# Side-chain substitutions in a nanobody directed at a bacterial coiled-coil protein

A helical surface crowded with charge poses an awkward chemical problem: a binder must cover the available nonpolar area without stranding the neighboring ionic groups away from water. The site considered here, on a bacterial coiled coil domain-containing protein, is of this kind. The structures and binding effects described below all come from computation, and none has been measured.

Target sequence: MPLAKDEFLKKMKQQYEELNDRWNSERSNLQDKTRNMSTEARQKLEDEWEELGRLRKNMKEKIIDLEVAGENAWDEFKDGAENAWDDVRYGTEKAWQAFSEGFKKAISRFK

Starting nanobody: EVQLVESGGGLVQAGGSLRLSCVASGIISENAILAWYRQPPGNERDWVATILLDVTRYADSVKGRFTVSRDNAKNTLYLQMNSLEPEDTATYYCWDRGRKIWGQGTLVTVSS

The two are predicted to dock like this:
């Protein structure tokens, strides 16, 4: 049975909140633990962090776009909207895993 | 129970500006979806603007003139209204999507 718009929005927000908590937790670690890296290594991690920030913002934009869409749009496209959200979420999680692995490697080399 | 209270409405000349506030009586989640609606006299309530964190969306009729923002420390939602026109005359309401609660409304009258 397909979810109602309100229930799907709640699910999207919950999944975004999980990523956002991780983002906020790692933000200060990035700044503190990259101080002594080479300029090239630090810039690479900062570029990856900025890309994650853009993907995180894209999740927010999908949530607000669904919120402001009318009920007719939801009724017509709800299965497609769920698939599109799953694609956005999966891509963002894979980018997060790649960043986290690179960050761990960079920190261990400069301890 | 969380309540929303709008303020800042009043009488203003066409071309003028007003800033509306909506204060929550309790804590609003930082990722709450909050919105402004307006009800012109004798008409239905129309969507004006929505905010989620730092992303915003606007009705076509107000784009470029109105700005929605929030101050989480003050539990307050704002609507900055510039270049006001008589057609902007309405009672303005704030809305919390998650709690499905409305404020009481604040009247904005734009005279020509």
């Amino acid at each position: 049975m397909p979810l109602a718009k309100d229930e799907f929005l709640k699910k999207m927000k919950q999944q975004y909140e999980e990523l956002n908590d991780r983002w906020n937790s790692e933000r200060s670690n990035l700044q503190d633990k990259t101080r002594n890296m080479s300029t090239e290594a630090r810039q690479k991690l900062e570029d990856e962090w900025e890309e994650l920030g853009r993907l995180r913002k894209n999740m927010k934009e999908k949530i607000i776009d669904l919120e402001v869409a009318g009920e007719n749009a939801w009724d017509e496209f709800k299965d497609g909207a769920e698939n599109a959200w799953d694609d956005v979420r999966y891509g963002t999680e894979k980018a997060w895993q790649a960043f986290s692995e690179g960050f761990k490697k960079a920190i261990s080399r400069f301890k | 129970e969380v309540q929303l209270v709008e303020s800042g409405g009043g009488l203003v000349q066409a071309g003028g500006s007003l800033r509306l506030s909506c204060v929550a009586s309790g804590i609003i989640s930082e990722n709450a979806i909050l919105a402004w609606y307006r009800q012109p006299p004798g008409n239905e309530r129309d969507w004006v603007a929505t905010i989620l964190l730092d992303v915003t969306r606007y009705a076509d009729s107000v784009k470029g003139r109105f700005t929605v923002s929030r101050d989480n420390a003050k539990n307050t939602l704002y609507l900055q209204m510039n270049s006001l026109e008589p057609e902007d005359t309405a009672t303005y309401y704030c809305w919390d999507r998650g709690r499905k609660i409305w404020g009481q409304g604040t009247l904005v009258t734009v005279s020509s």

Residues are numbered sequentially along each chain, without an antibody numbering scheme. The site comprises two helical stretches of the target, Lys5 to Asn20 and Lys57 to Val68. In the starting model, the nanobody's CDR1 lies against the first stretch and reaches Glu67 of the second, CDR2 covers the region around the target's Ile64, and CDR3 meets the target's Asp6 and Glu67. Each mutant is compared with the parent sequence, meaning the best design up to that point.

## 1. Ala32Ser

Ala32Ser, in CDR1, is predicted to be unfavorable for binding. The parent alanine only grazes the target's Lys13, yet the serine mutant cannot be placed on the target with confidence. So slight a contact does not explain the loss, although an added hydroxyl could disturb the loop itself.

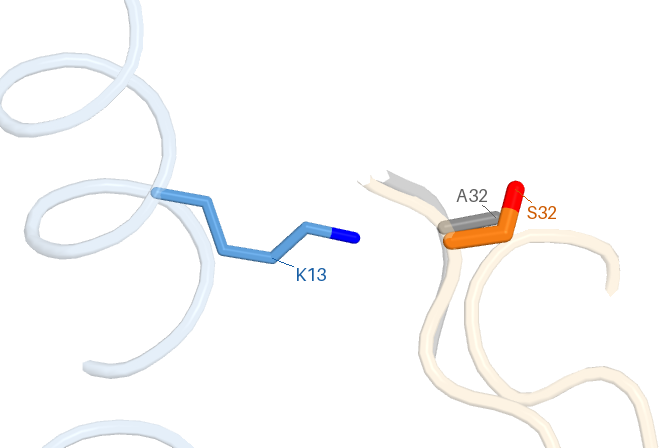
Ala32Ser beside the target's Lys13, with the old side chain in gray, the new one in orange and target residues in blue. Only one of the repeated predictions is pictured each time, with dashes for its possible hydrogen bonds; a bond that most other predictions lack is treated as absent in the text.

## 2. Gly98Asn

Under Gly98Asn, in CDR3, predicted affinity holds roughly steady. Glycine has no consistent contact with the target, and asparagine merely brushes its Lys13, while the binder's Val55 loses contact with the target's Lys57. The position appears to have room for a side chain but little use for this one, and the substitution is not retained.

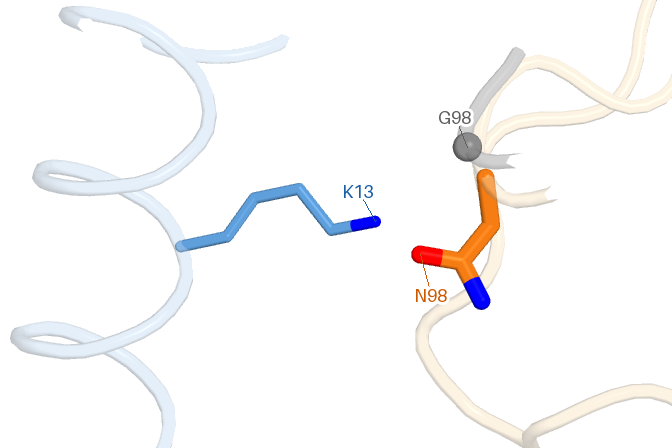
Gly98Asn shown with Lys13 of the target.

## 3. Ile33Val

After Ile33Val, in CDR1, computed affinity is lower. Isoleucine packs against the target's Lys13 and Glu67, spanning the two helical stretches, whereas the valine mutant has no reliable bound model. Valine keeps the branching but is one carbon shorter, which suggests that the full reach of isoleucine matters.

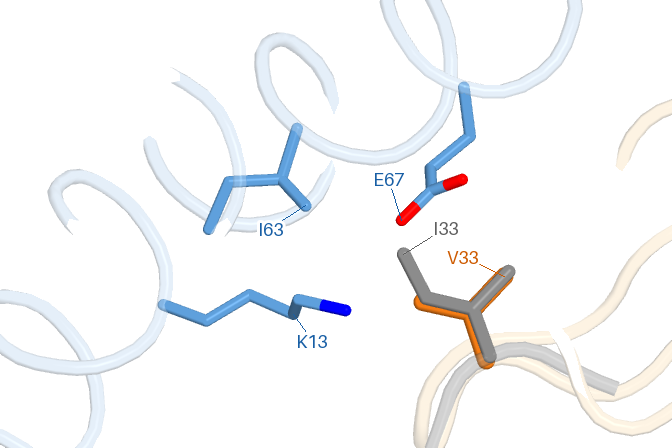
Ile33Val among the target's Lys13, Ile63 and Glu67.

## 4. Val55Met

In the case of Val55Met, in CDR2, predicted binding gets worse. Valine rests against Lys57, Lys60, Glu61 and Ile64 of the target; with methionine, the placement of the binder becomes uncertain. Both residues are nonpolar, so the likely distinction is shape, a compact branch fitting this stretch of helix better than a long, flexible chain.

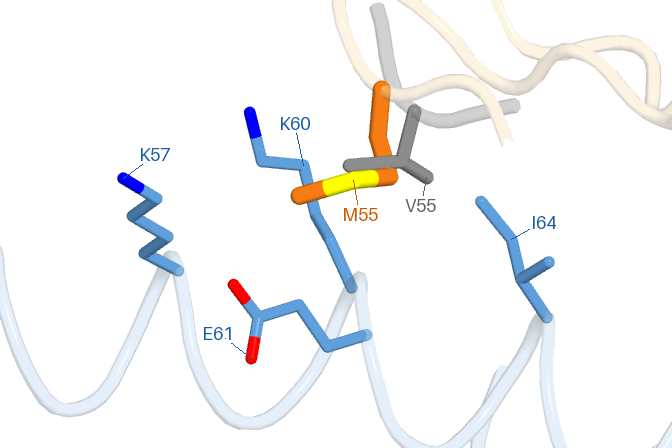
Val55Met with target residues Lys57, Lys60, Glu61 and Ile64.

## 5. Arg97Tyr

Arg97Tyr, in CDR3, is expected to be unfavorable for binding. Arginine forms salt bridges with the target's Asp6 and Glu67 and also packs against the latter. The mutant yields no dependable complex, plausibly because a neutral phenol cannot compensate two carboxylates as a guanidinium group does.

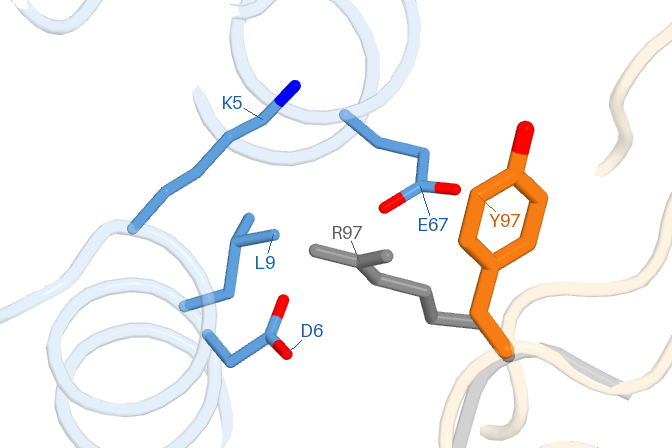
Arg97Tyr overlaid on the parent's pose, with the target's Lys5, Asp6, Leu9 and Glu67.

## 6. Asn31Gly

Under Asn31Gly, in CDR1, modelled affinity is essentially unchanged. Asparagine packs against and hydrogen-bonds to the target's Glu17, whereas glycine makes a backbone hydrogen bond with the target's Lys13. The binder's Leu52 also loses its packing on the target's Lys60. The new bond may offset these losses, implying that the asparagine side chain is dispensable. With no gain, the parent sequence stands.

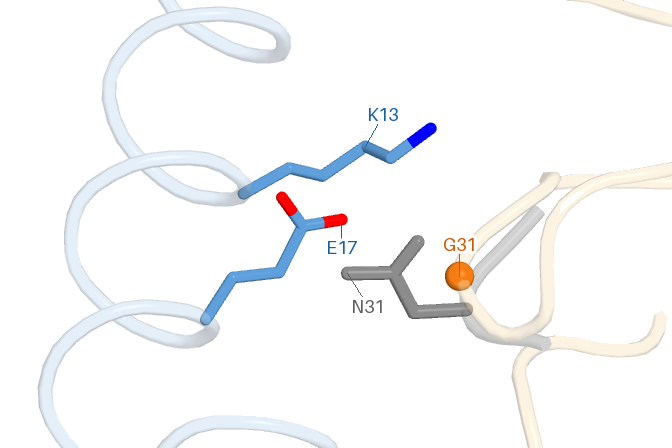
Asn31Gly next to Lys13 and Glu17 of the target.

## 7. Ile33Tyr

After Ile33Tyr, predicted affinity is much lower. The isoleucine packing on the target's Lys13 and Glu67 gives way to a complex that cannot be modelled with assurance. Since the smaller valine is also disfavored, this CDR1 position seems to require a close fit, which a large, flat ring is unlikely to provide.

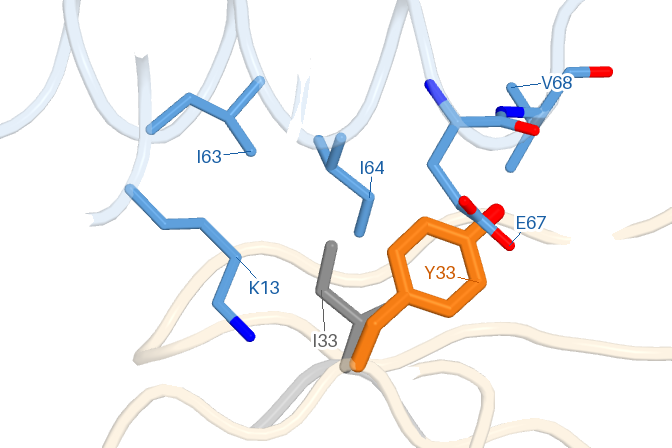
Ile33Tyr superimposed on the parent's pose, with target residues Lys13, Ile63, Ile64, Glu67 and Val68.

## 8. Glu30Lys

With Glu30Lys, in CDR1, computed binding stays about where it was. Glutamate makes only glancing contact with the target's Asn20, and lysine has no persistent partner. The binder's Val55 again loses contact with the target's Lys57. Tolerance of a charge reversal suggests a peripheral, solvent-exposed position, and the substitution is not carried forward.

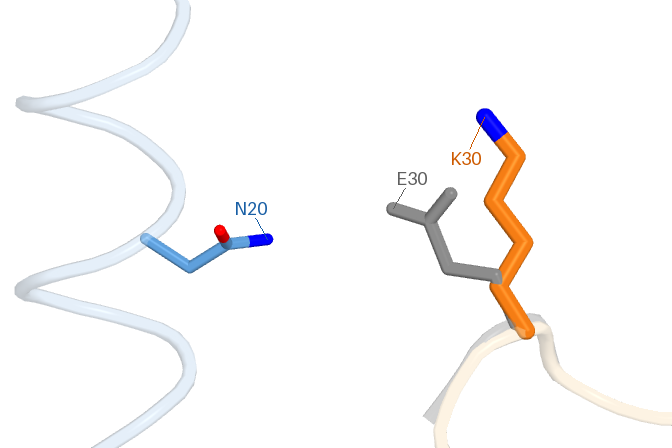
Glu30Lys near the target's Asn20.

## 9. Arg57Met

Arg57Met, in CDR2, is predicted to be strongly unfavorable for binding. Arginine serves two functions, packing against the target's Ile64 and forming a salt bridge with its Asp65. Methionine offers a flexible chain without the charge, and no well-defined bound arrangement emerges. The missing ion pair is a likely cause.

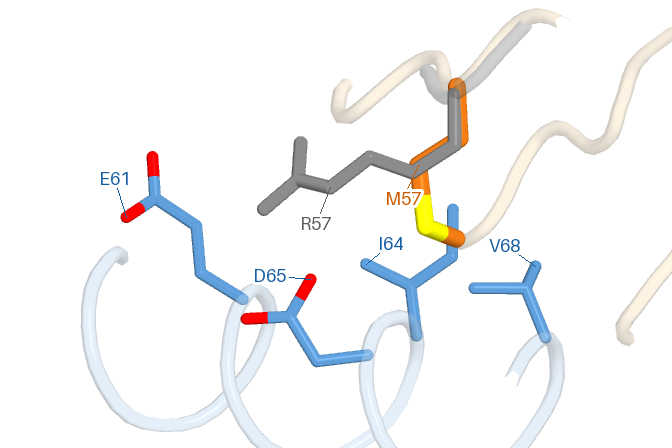
Arg57Met laid onto the parent's pose, with the target's Glu61, Ile64, Asp65 and Val68.

## 10. Arg57Ile

Under Arg57Ile, expected affinity goes down sharply. Isoleucine could in principle pack against the target's Ile64, as arginine does, but it cannot pair with the target's Asp65. The binding geometry is again unresolved, suggesting that a branched hydrophobic group does not make up for the lost charge.

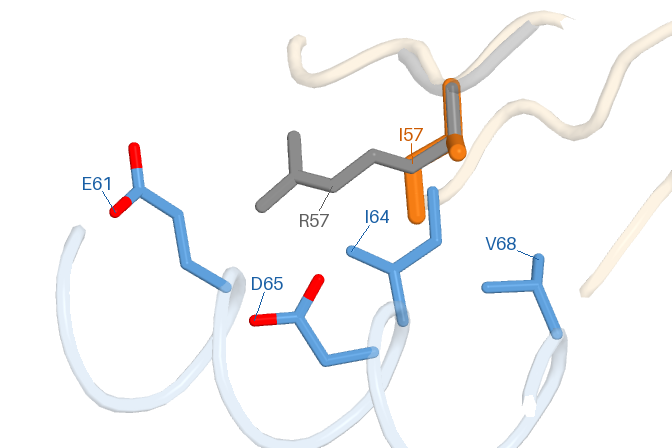
Arg57Ile in the parent's pose, beside Glu61, Ile64, Asp65 and Val68 of the target.

## 11. Arg57Leu

After Arg57Leu, computed affinity is far lower. Leucine likewise gives no trustworthy model in place of arginine's contacts with the target's Ile64 and Asp65. Three differently shaped nonpolar residues thus share one outcome, which points to the salt bridge, and perhaps the length needed to form it, as the requirement here.

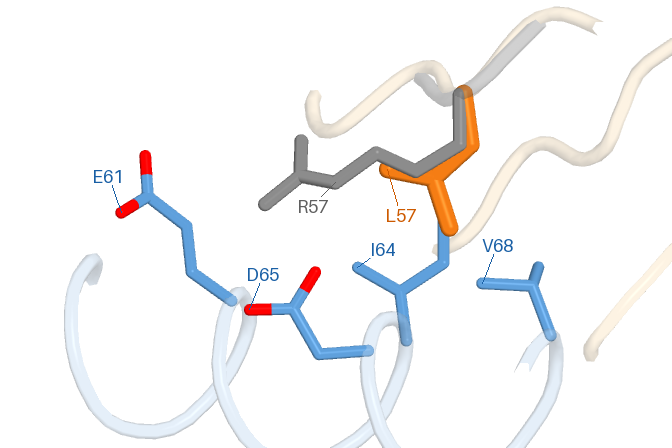
Arg57Leu overlaid on the parent's pose, with target residues Glu61, Ile64, Asp65 and Val68.

## 12. Asn31Gln

As for Asn31Gln, predicted binding gets worse. Glutamine retains the amide with which asparagine bonds to the target's Glu17, but carries it one methylene farther out, and the mutant's position on the target is uncertain. Given that glycine is tolerated, the difficulty is more plausibly the added length than the loss of that bond.

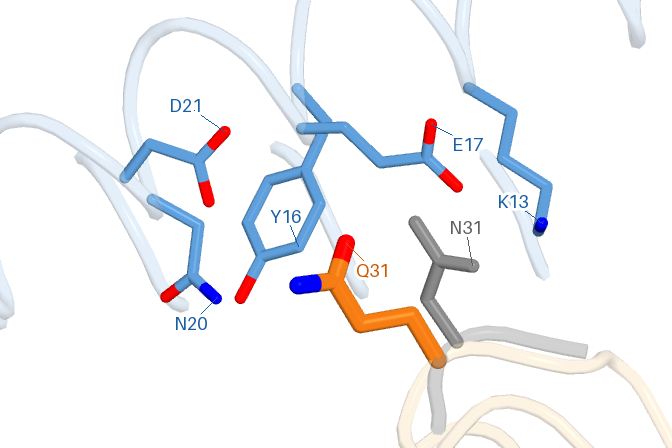
Asn31Gln with the target's Lys13, Tyr16, Glu17, Asn20 and Asp21.

## 13. Thr50Asp

Thr50Asp, in CDR2, is computed to be highly unfavorable for binding. Threonine packs against the target's Ile64 and Val68, and no credible complex is obtained with aspartate. A carboxylate pressed onto this nonpolar patch would have to shed water without gaining a partner, and the target's nearby Glu67 could add repulsion.

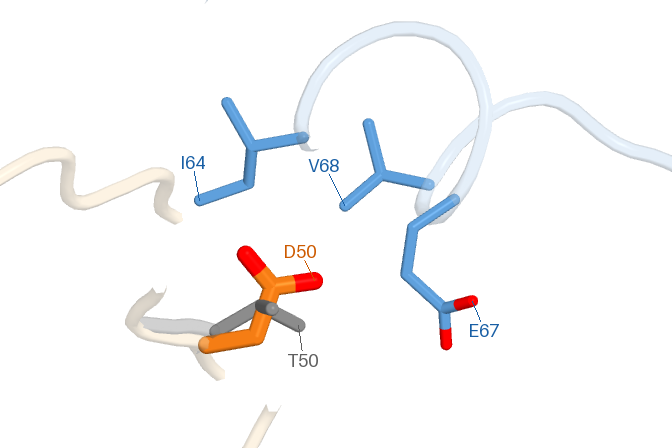
Thr50Asp superimposed on the parent's pose, with Ile64, Glu67 and Val68 of the target.

## 14. Ile33Asn

Under Ile33Asn, modelled affinity falls steeply. Asparagine is not far from isoleucine in size, but it leaves the binder without a settled pose. Although the target's Lys13 and Glu67 are charged, isoleucine probably exploits their hydrocarbon stems, for which an amide is a poor partner. Together with the valine and tyrosine mutants, this implies a need for both shape and nonpolar character.

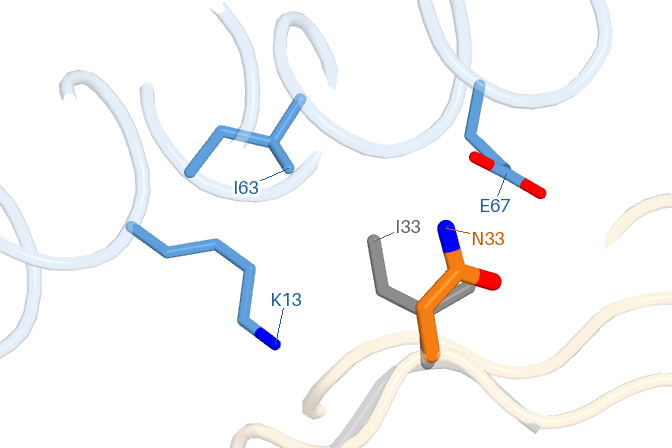
Ile33Asn laid onto the parent's pose, among the target's Lys13, Ile63 and Glu67.

## 15. Leu52Tyr

After Leu52Tyr, in CDR2, predicted affinity is much higher. Leucine packs against the target's Lys60, Ile63 and Ile64; tyrosine keeps all three and also reaches Lys13 on the other helical stretch. The ring probably fills space that leucine leaves open, offering a broad surface to the lysine chains. The binder's Val55 loses contact with the target's Lys57, evidently at little cost. This mutant becomes the parent sequence.

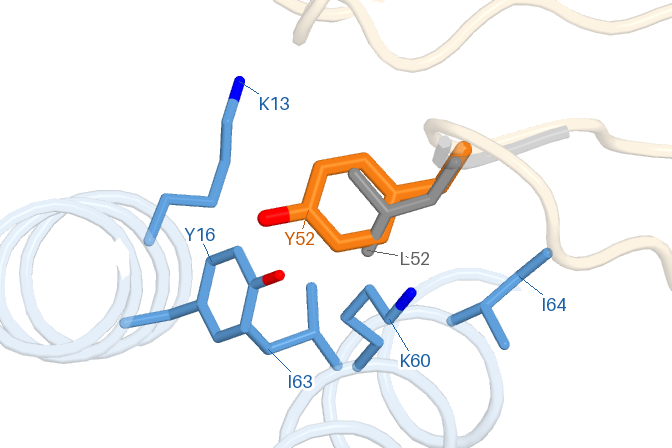
Leu52Tyr with target residues Lys13, Tyr16, Lys60, Ile63 and Ile64.

## 16. Gly98Asn

When Gly98Asn is introduced into the Tyr52 parent, expected binding stays much as it was. Glycine still lacks a stable contact, while asparagine now forms a hydrogen bond with the target's Lys13. An exposed hydrogen bond often does little more than replace one made with water, which may explain the indifference. Glycine is kept.

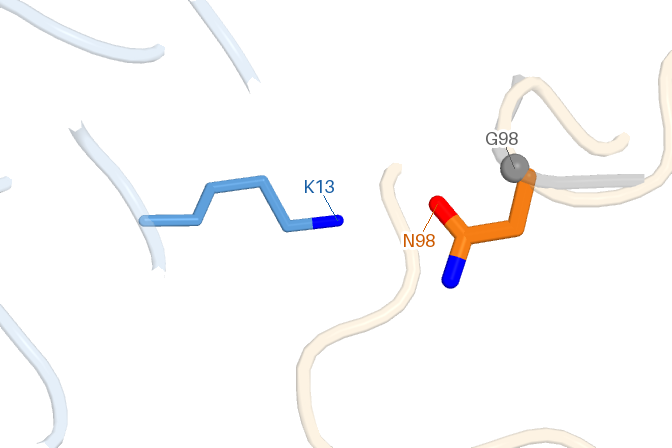
Gly98Asn alongside the target's Lys13.

## 17. Leu53Trp

Leu53Trp, in CDR2, is predicted to be favorable for binding. Tryptophan packs against the same target residues as leucine, Tyr16 and Lys60, but its indole presumably covers more of the aromatic ring and the lysine chain. The binder's Ile33 also picks up packing on the target's Lys13, and its Val55 regains the target's Lys57, so better seating overall may contribute. The parent sequence now carries both Tyr52 and Trp53.

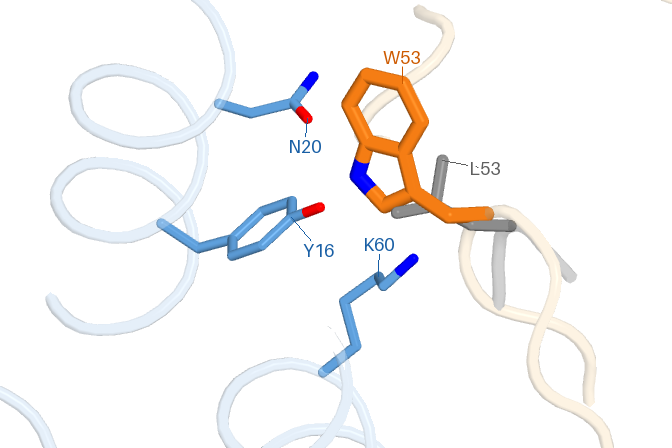
Leu53Trp with Tyr16, Asn20 and Lys60 of the target.

## 18. Asp54Ser

Under Asp54Ser, in CDR2, computed affinity drops substantially. Aspartate forms a salt bridge with the target's Lys60, whereas the serine mutant cannot be positioned reliably. Because the binder's Tyr52, Trp53 and Val55 all pack around this lysine, a countercharge may be especially valuable, and a short, neutral hydroxyl cannot supply it.

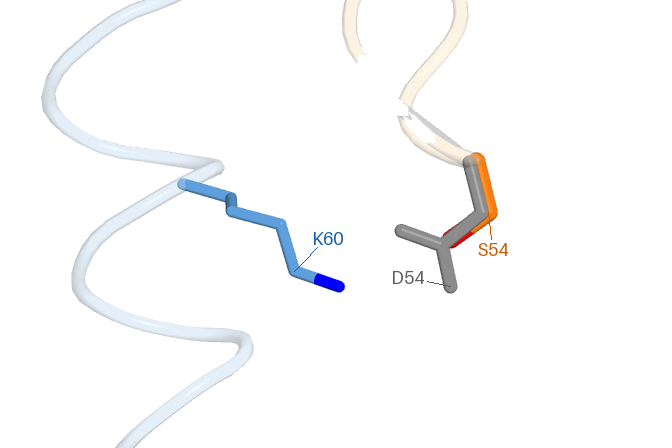
Asp54Ser overlaid on the parent's pose, with the target's Lys60.

## 19. Ile33Tyr

After Ile33Tyr in the parent bearing Tyr52 and Trp53, predicted affinity is far lower. Isoleucine still packs against the target's Lys13 and Glu67, and tyrosine once more produces no convincing bound structure. The same result in two backgrounds suggests a local steric constraint that the changes in CDR2 do not relieve. Isoleucine is retained.

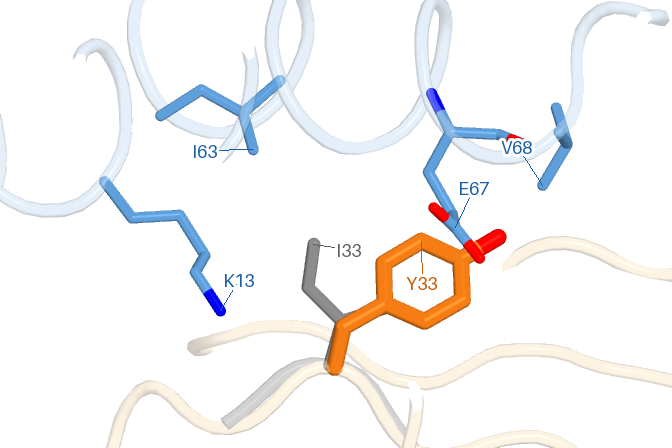
Ile33Tyr superimposed on the parent's pose, with target residues Lys13, Ile63, Glu67 and Val68.

## The resulting design and the preferences of the site

The best design carries Leu52Tyr and Leu53Trp. It is predicted to bind much better than the starting nanobody, although its modelled interface is only moderately confident.

Final nanobody: EVQLVESGGGLVQAGGSLRLSCVASGIISENAILAWYRQPPGNERDWVATIYWDVTRYADSVKGRFTVSRDNAKNTLYLQMNSLEPEDTATYYCWDRGRKIWGQGTLVTVSS

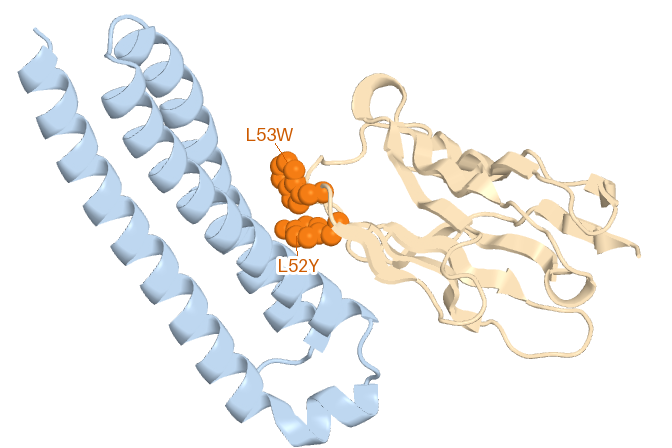
The whole final complex, with the target in pale blue, the binder in pale orange and the side chains that differ from the start as orange spheres.

The predictions favor a closely fitted, largely nonpolar center. Aromatic residues suit binder positions 52 and 53, where tyrosine spans the target's Lys13, Lys60, Ile63 and Ile64 and tryptophan covers its Tyr16 and Lys60. Greater bulk is not favored everywhere: position 33 prefers isoleucine to smaller, aromatic or polar replacements, and position 55 prefers valine to methionine. The binder's Thr50, together with framework residue Trp47, covers the target's Ile64 and Val68 patch, where a negative charge is best avoided.

Around this center, the predictions favor complementary charges: binder Asp54 for target Lys60, binder Arg57 for target Asp65, and binder Arg97 for target Asp6 and Glu67, even though Arg97 ends up near the like charge of the target's Lys5. Every neutral replacement tried at these three positions lowers predicted affinity. The binder's Lys100 also pairs with the target's Asp6, but its contribution is untested.

At the margins, the substitutions tried at binder positions 30 and 98 make little computed difference, while position 31 accepts glycine but not glutamine, and position 32 prefers alanine to serine. Overall, the models favor extending aromatic packing from positions 52 and 53 while preserving the salt bridges and the fit of the smaller nonpolar side chains.